The target is an MGMT family protein from Propionibacteriales.

Target sequence: MASASPHSREASTAAGSPRKSRDRSRASPRALLGSEPTVNEQYVESVLSTVELIPAGQVASYSDIADLVGRGGPRQVGQVMSAYGSAVPWWRVVRADGQPARGHEQQALTRLRAENVPLNGNRVNMRQARVTLQRTYREQN

Starting minibinder: HRLALLRRRGERLFRAFPPEEQARIMRRFLEYLREELRRSGGHLTPEEVFKVFYLAAWDHKDEVRARRAQ

The two are predicted to dock like this:
Amino acid sequence: MASASPHSREASTAAGSPRKSRDRSRASPRALLGSEPTVNEQYVESVLSTVELIPAGQVASYSDIADLVGRGGPRQVGQVMSAYGSAVPWWRVVRADGQPARGHEQQALTRLRAENVPLNGNRVNMRQARVTLQRTYREQN
Amino acid sequence: HRLALLRRRGERLFRAFPPEEQARIMRRFLEYLREELRRSGGHLTPEEVFKVFYLAAWDHKDEVRARRAQ
């Protein structure tokens, strides 16, 4: 693999003065390493692709998604869903006790009922509705 | 940026359908969009428009699956 990225040339009109440009210090190693975010684009795509596999009528918990992805935890999955969930059937991701996504409970329940997901009141019956996707199949592909 | 990712995924999802289904998804999307514009008083952000598109595409996909399972 090629080494570090080629710090491409920015506008060279830096006036030749001894003053240093402010841009390169802001785009420093912190941004390169992604040291703080627990979510990056590859991880985001893995989470979203996994959620897309949940068939209508079934659900997965945030922990189920984290297990299928193979990295991160349910909190990191929740962060991805909060930021990007509209791109996937987000109502099929629920909390471990079957409660729908926080802040969107009624909208999710409407969708879950339309898909005939087994419910106990305002919660998904996880024993009956939990998806049976396997991590082994994903790892092969 | 979030909008760029949402747009790219939407384009990928749409292109995965054959043209006949693409036309049906677009018809459903326009029907949903008209309703959402009514509810919102004509004020939808680009992100809200993408949400409407995704709902139409997923509803279409689920409908096709249900028909083939019969």

All structures and outcomes here were computed, with no laboratory measurement behind them.

The first candidate made three changes in helix 1 of the binder: R2->H, L6->F and R9->V. R2 had rested against the target's A83 and Y84, and L6 against its A87, while R9 had lain along target E45 and L48 and formed salt bridges with E45 and E52. The candidate came out behind the starting design in the prediction and could not be placed reliably on the target. Losing the salt bridges was a plausible cause, but the three effects could not be separated.

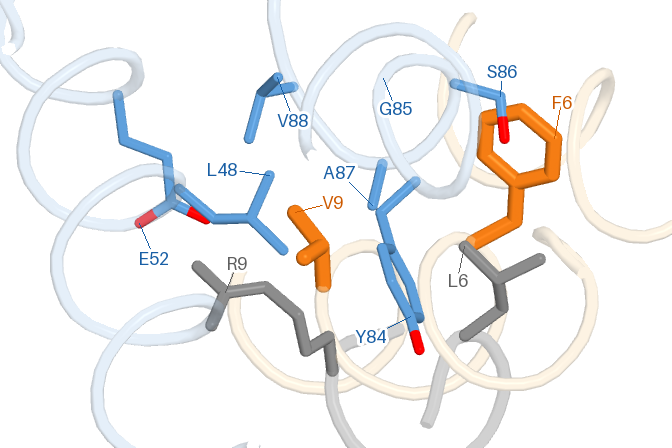
R9->V and L6->F are overlaid on the parent's pose near target L48, E52, Y84 and A87, with old side chains gray, new ones orange and target residues blue. These views use one predicted model apiece and draw its polar contacts as dashes; the text follows the consensus of the predictions, so the two can differ.

The starting design remained the parent, the best design so far and the base for the next change. D62->A, in helix 3, replaced an aspartate that touched target A56 and paired with target R92, though it also sat near the like charge of target E115. The modelled interface deteriorated, leaving no dependable binding geometry. The attraction to R92 may have been worth more than any relief from E115.

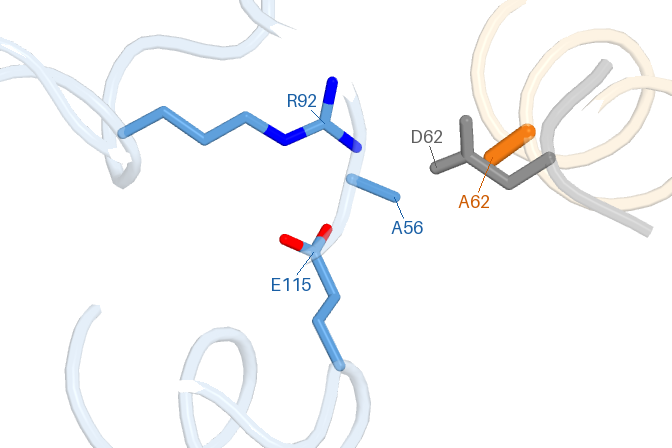
D62->A is overlaid on the parent's pose beside target A56, R92 and E115.

Next, R8->V and R9->L exchanged neighbouring arginines for hydrophobic residues. R8 had formed a salt bridge with target E41, and R9 with target E45 and E52. Together the changes were predicted to destabilize the complex, and its arrangement became uncertain. Leucine could in principle pack on target L48, but neither replacement offered a charge to the surrounding glutamates.

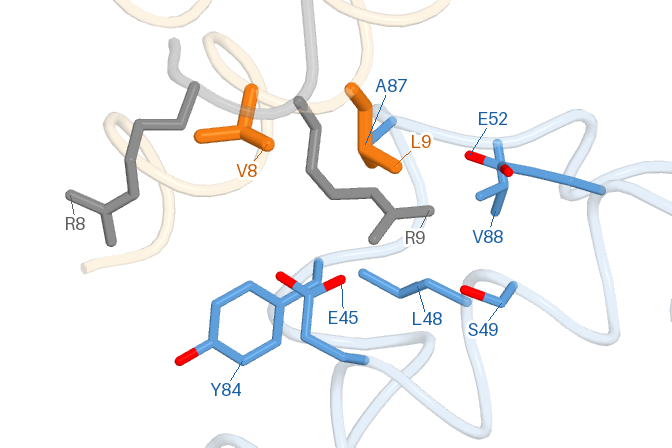
R9->L and R8->V are shown on the parent's pose, with target E45, L48, E52 and Y84.

D62->N kept roughly the shape of the binder residue paired with target R92 while removing its charge. This candidate fell behind the parent in the prediction, with no trustworthy pose. Since asparagine can still form hydrogen bonds, the result suggested that the negative charge itself mattered.

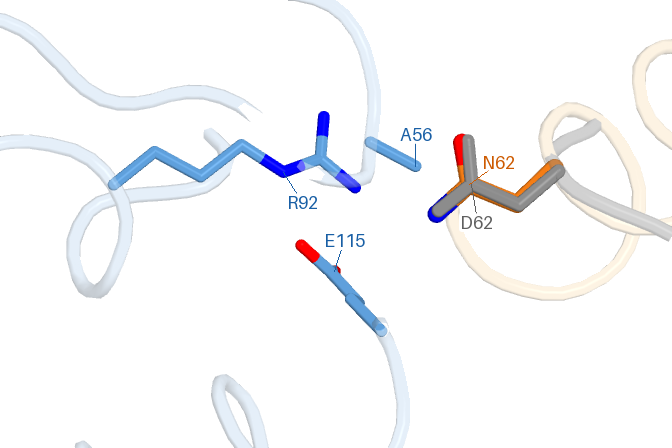
D62->N is superimposed on the parent's pose next to target A56, R92 and E115.

R9->S altered only the binder arginine that spanned target E45, L48 and E52. The modelled interface deteriorated, and the binder had no well-defined placement. Serine is polar but short and neutral, so it probably could neither reach the glutamates nor cover the leucine. Here, losing R9 was enough on its own to do harm.

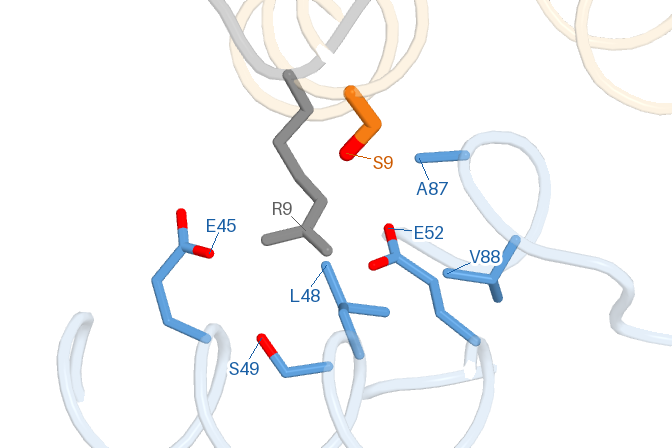
R9->S is set into the parent's pose among target E45, L48, S49 and E52.

Another candidate combined R9->Y, at the same acidic patch, with K51->Q in helix 3, where the lysine had leaned on target S86. The pair was predicted to destabilize the complex and gave no reliable structure. Tyrosine supplied bulk without positive charge, which fitted the earlier results at position 9, although the glutamine's share was unknown.

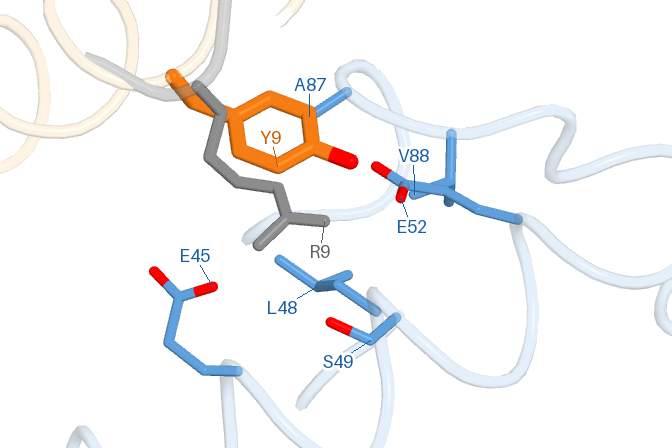
R9->Y is overlaid on the parent's pose, facing target E45, L48 and E52.

R2->K, A23->E and R65->E then altered each of the binder's three helices. R2 had packed against target A83 and Y84, A23 had made no lasting contact, and R65 had touched target P55. This candidate came out ahead in the prediction and became the parent. K2 kept the packing on Y84 and donated a hydrogen bond to the backbone of A83, while neither glutamate engaged the target steadily. Binder L6, L55 and D62 lost their packing on target A87, W91 and A56, respectively. The new hydrogen bond may have helped, but so might the shift in the binder's overall charge.

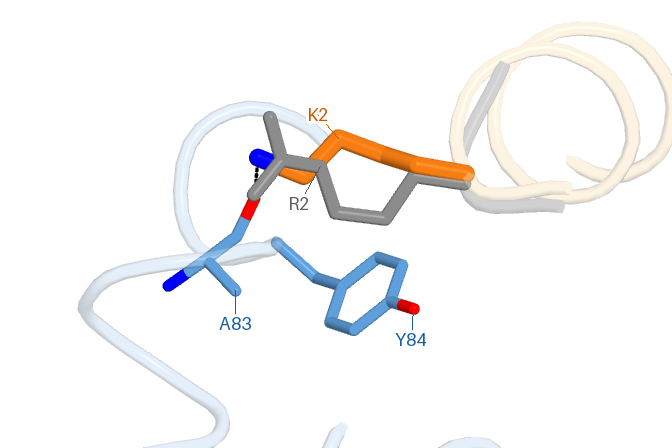
R2->K is shown at target A83 and Y84, with the old binder laid onto the new pose.

On this parent, K2->Y and R8->Y replaced the lysine bonded to target A83 and the arginine paired with target E41. The modelled interface deteriorated sharply, and no credible pose emerged. Both changes traded a flexible, positive side chain for a bulky neutral ring, and either could have been responsible.

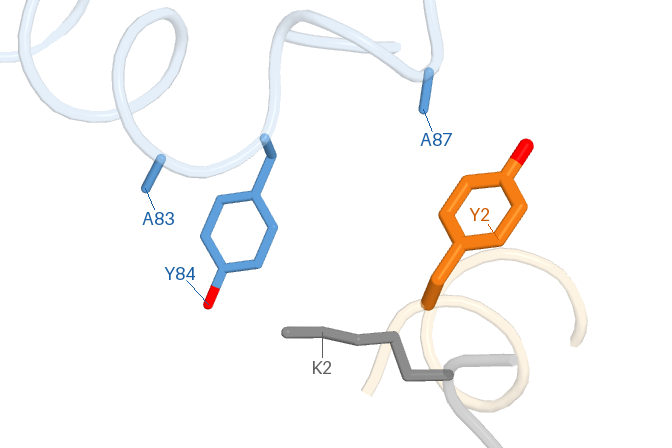
K2->Y appears with target A83, Y84 and A87.

Y54->F removed just the hydroxyl from a helix 3 ring that lay against target S86 and A87. The change was predicted to stabilize the complex and was carried forward. F54 packed on the same residues, and binder L55 regained its contact with target W91. The ring was apparently the useful part, and dropping the hydroxyl may have avoided the cost of shielding a polar group from water.

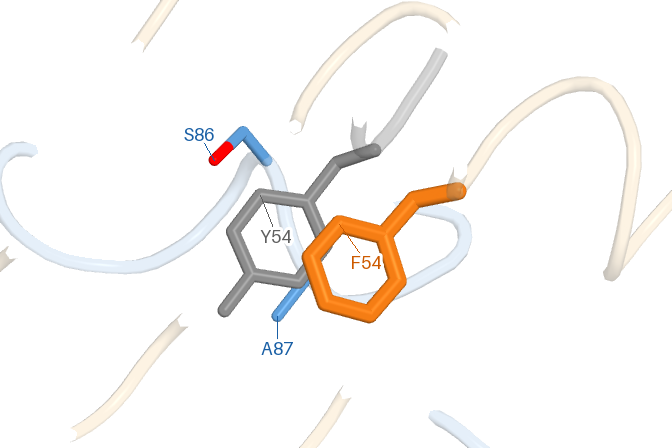
Y54->F is drawn against target S86 and A87.

The following candidate paired L6->F with A57->L. By now binder L6 only grazed target Y84, S86 and A87, and binder A57 had no persistent contact. The modelled interface improved, so both changes were kept. F6 settled against Y84 and A87, whereas L57 still did not engage the target. The larger ring probably filled space that leucine had left open, though this pair alone could not establish that. Phenylalanine here had also been part of the first candidate, where the simultaneous loss of R9 may have masked its value.

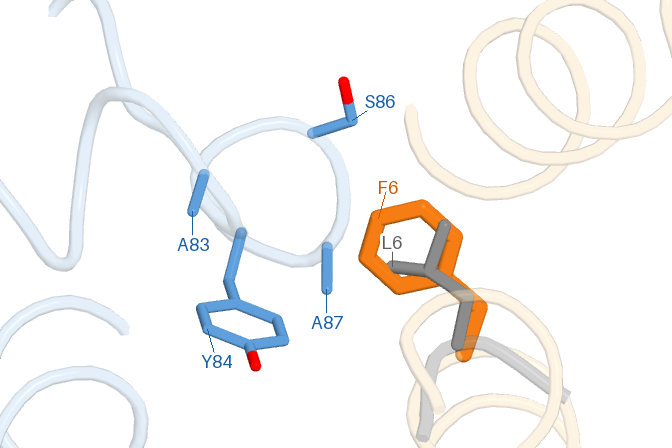
L6->F is shown beside target A83, Y84, S86 and A87.

R8->I put a branched hydrophobic residue in place of the binder arginine that bridged to target E41. It came out behind the parent in the prediction. I8 made no steady contact with the target, so a salt bridge seemed to have been given up for nothing in return. This also suggested that losing R8 had contributed in the earlier valine and tyrosine combinations.

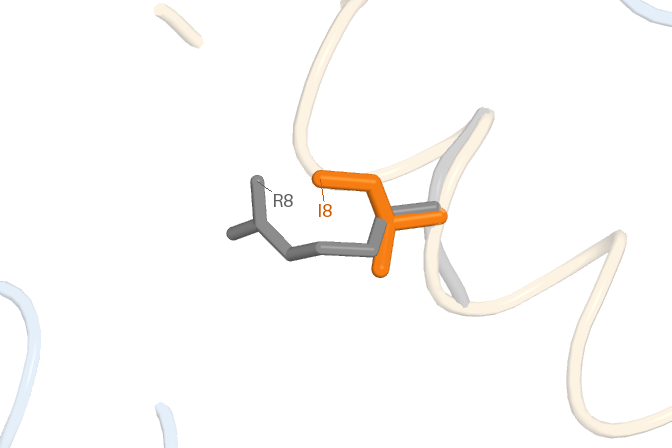
R8->I is shown with the old binder laid onto the new pose and no target residue close enough to draw.

D62->A was then tried on the current parent, where the aspartate still paired with target R92 and lay near target E115. It was predicted to destabilize the complex substantially. A62 merely brushed target A56 and R92. As with the earlier alanine and asparagine, the likely cause was the missing salt bridge, for which the gains elsewhere in the binder did not compensate.

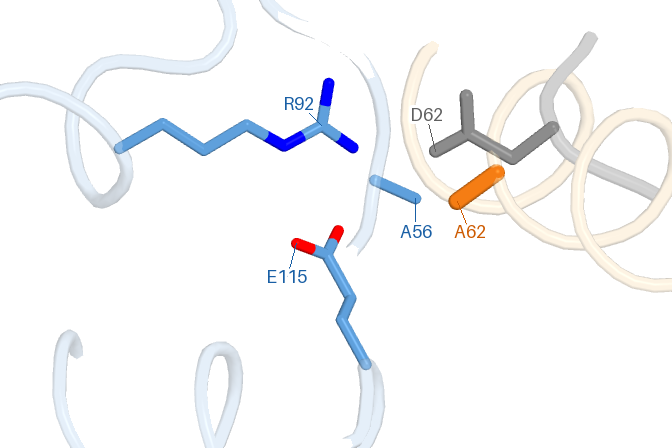
D62->A is pictured with target A56, R92 and E115.

I25->L exchanged one isomer for another in helix 2, at a binder position with no regular target contact. The candidate came out ahead in the prediction and took over as parent. L25 likewise made no steady contact, but binder L5 gained packing on target L48, while binder K2 stopped packing on target A83. Leucine generally suits helices better than isoleucine and may have adjusted the fold, though the contacts gave no direct explanation.

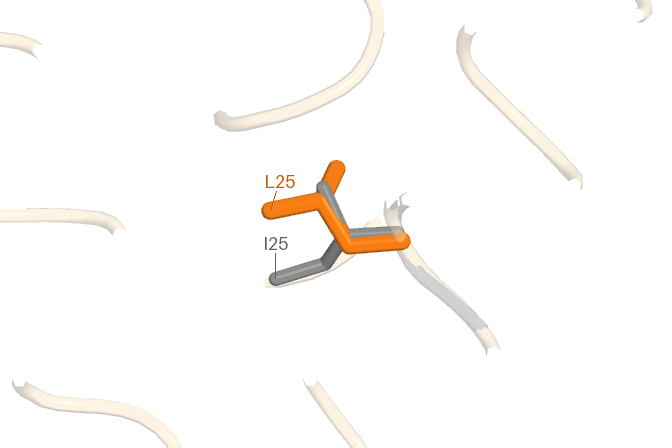
I25->L is shown with the old binder laid onto the new pose, and no target residue lies near enough to be drawn.

R9->E reversed the charge of a binder residue that now bridged target E45 and E52, packed on target L48 and hydrogen-bonded to target S49. The modelled interface deteriorated. The binder shifted, and E9 lost those interactions and sat near the like charge of E52. Binder K2 recovered its packing on target A83, which apparently did not make up for turning attraction into repulsion.

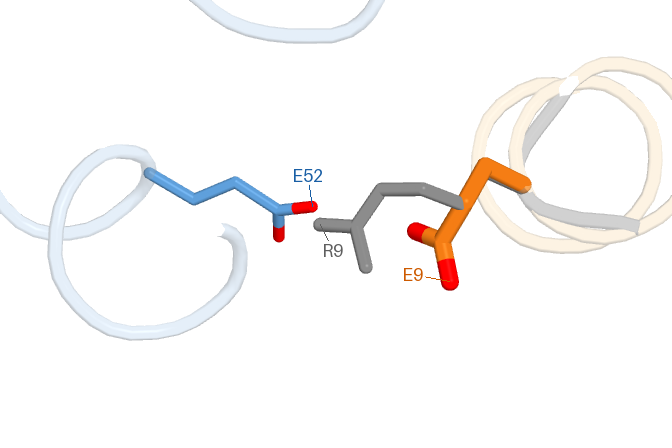
R9->E is shown next to target E52.

R9->H came next, together with F14->Q. R9 had held the same network around target E45 and E52, while binder F14 had no consistent target contact. The candidate finished far behind the parent in the prediction. In a shifted pose, H9 hydrogen-bonded to E52 and touched target A87, Q14 made no lasting contact, and binder L5 came off target L48. Histidine, shorter and mostly neutral, was probably a poor substitute for arginine, and losing F14 may also have disturbed the binder's own packing.

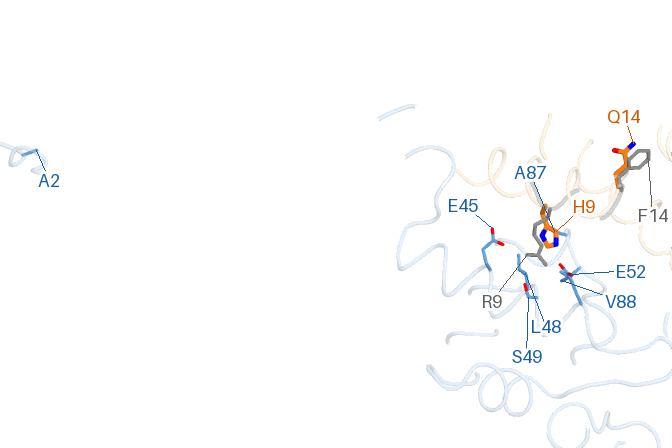
R9->H and F14->Q are displayed with target residues including E45, L48, E52 and A87.

R9->H was also combined with F54->G, altering both the arginine at the target's acidic patch and the ring on target S86 and A87. The modelled interface deteriorated severely, and the binder's position could no longer be trusted. Glycine removed the packing surface and tends to loosen helices, so it may have compounded the loss of the salt bridges.

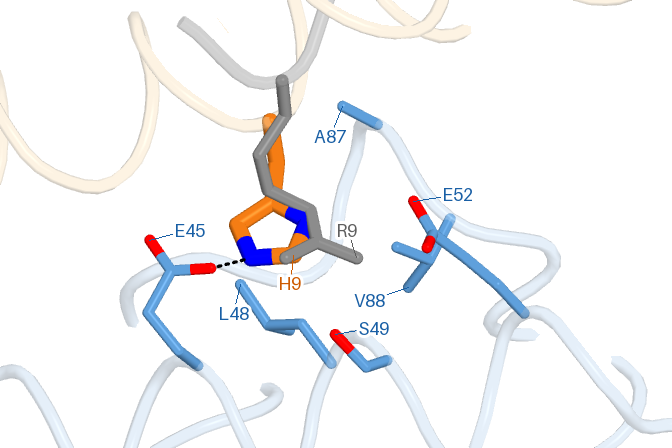
R9->H is drawn among target E45, L48, S49 and E52.

F6->L restored the original leucine where the binder's ring had packed on target Y84 and A87. The reversal was predicted to destabilize the complex. L6 scarcely reached A87, binder L5 lost target L48, and binder R8 lost the salt bridge it by then made with target E45. Because L57 stayed in place, this isolated the benefit of phenylalanine, which seemed to help seat the neighbouring part of helix 1 as well.

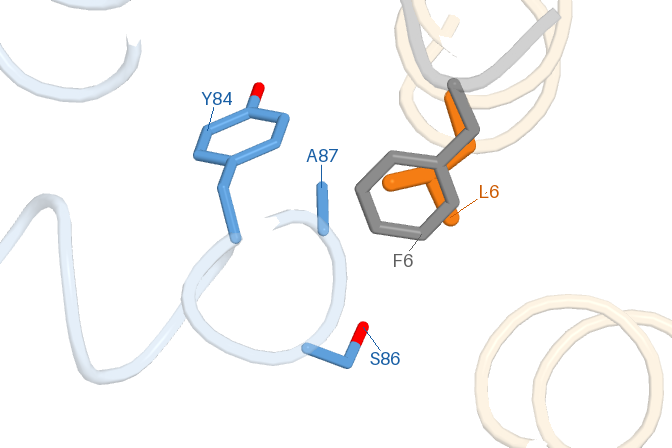
F6->L is shown alongside target Y84, S86 and A87.

L13->V and K51->A shortened two binder side chains. L13 had only skimmed target E52, and K51 had packed on target S86. The modelled interface improved, and both changes passed into the parent. The pose shifted, with V13 still only lightly touching E52 and A51 just reaching S86. Smaller residues may have let the helices settle more comfortably, but no new contact explained the gain, and neither change was tested alone.

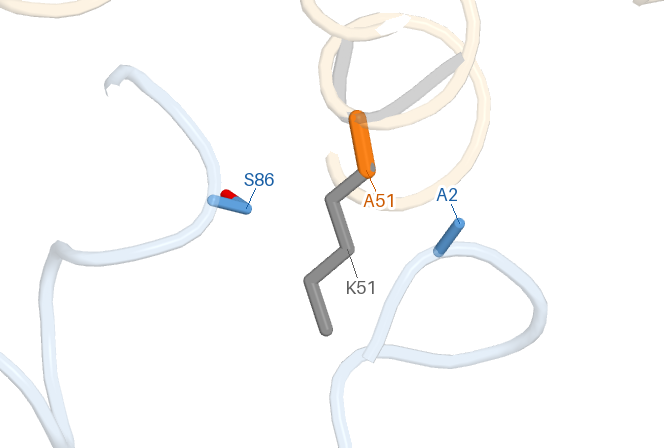
K51->A is shown near target A2 and S86, with the old binder laid onto the new pose.

F6->V and V13->Y shrank the binder residue on target Y84 and A87 and enlarged the one at the edge of target E52. This candidate came out well behind in the prediction. V6 hardly touched Y84, while Y13 packed on E52 and hydrogen-bonded to it. The binder moved and its L5 picked up target V44, but its K2 lost the hydrogen bond to target A83, its R8 the salt bridge to target E45, and its R9 the hydrogen bond to target S49. The missing ring at position 6 probably contributed, and the bulky Y13 may have helped displace the helix.

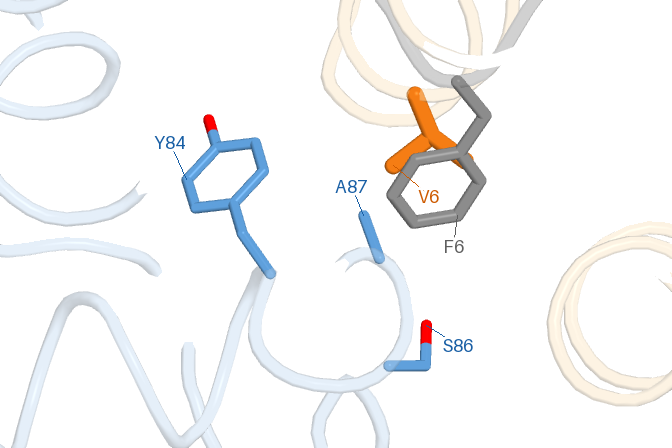
F6->V appears beside target Y84, S86 and A87.

The best design overall was therefore the parent that had gained V13 and A51. It carried R2->K, L6->F, L13->V, A23->E, I25->L, K51->A, Y54->F, A57->L and R65->E, and it came out far ahead of the starting design in the prediction, with a confidently modelled interface.

Final sequence: HKLALFRRRGERVFRAFPPEEQERLMRRFLEYLREELRRSGGHLTPEEVFAVFFLALWDHKDEVEARRAQ

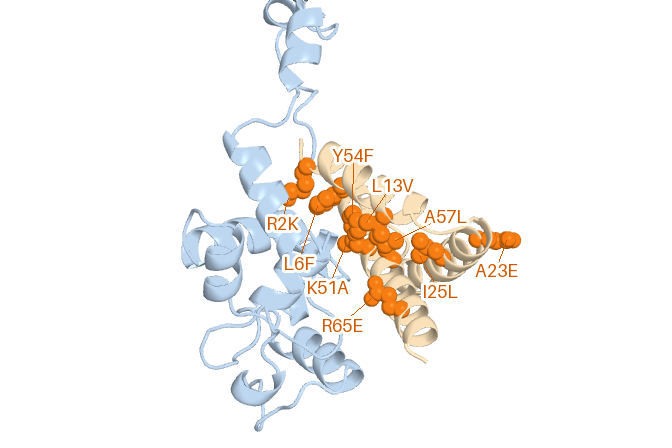
The whole final complex is shown with the target pale blue, the binder pale orange and the side chains that differ from the start as orange spheres.

For this target, the predictions favored a binder with nonpolar packing flanked by matched charges. On binder helix 1, arginine at position 9 suited target E45, L48, S49 and E52, and every candidate that replaced it fell behind. Binder R8 and R12 added salt bridges to target E45 and E52, and K2 bonded to the backbone of target A83. On helix 3, the charge requirement was reversed, with binder D59 pairing with target R111 and binder D62 with target R92, the latter worth keeping despite nearby target E115.

For packing, the predictions favored phenylalanine at binder position 6, against target Y84 and A87, and at position 54, against target S86 and A87. Binder L5 covered target L48 and Y84, and binder L55 met target W91 and R111. Binder W58 lay on target E52, V88 and P89 and hydrogen-bonded to the backbone of A87. L5, R12, L55, W58 and D59 were never varied, so their roles rested on modelled contacts alone, and the small residues at 13 and 51 were supported only as a pair. The changes to avoid, by these predictions, were removing the positive charge at binder position 8 or 9, neutralizing position 62 and shrinking the ring at position 6, with weaker evidence against glycine at 54 and tyrosine at 2 or 13.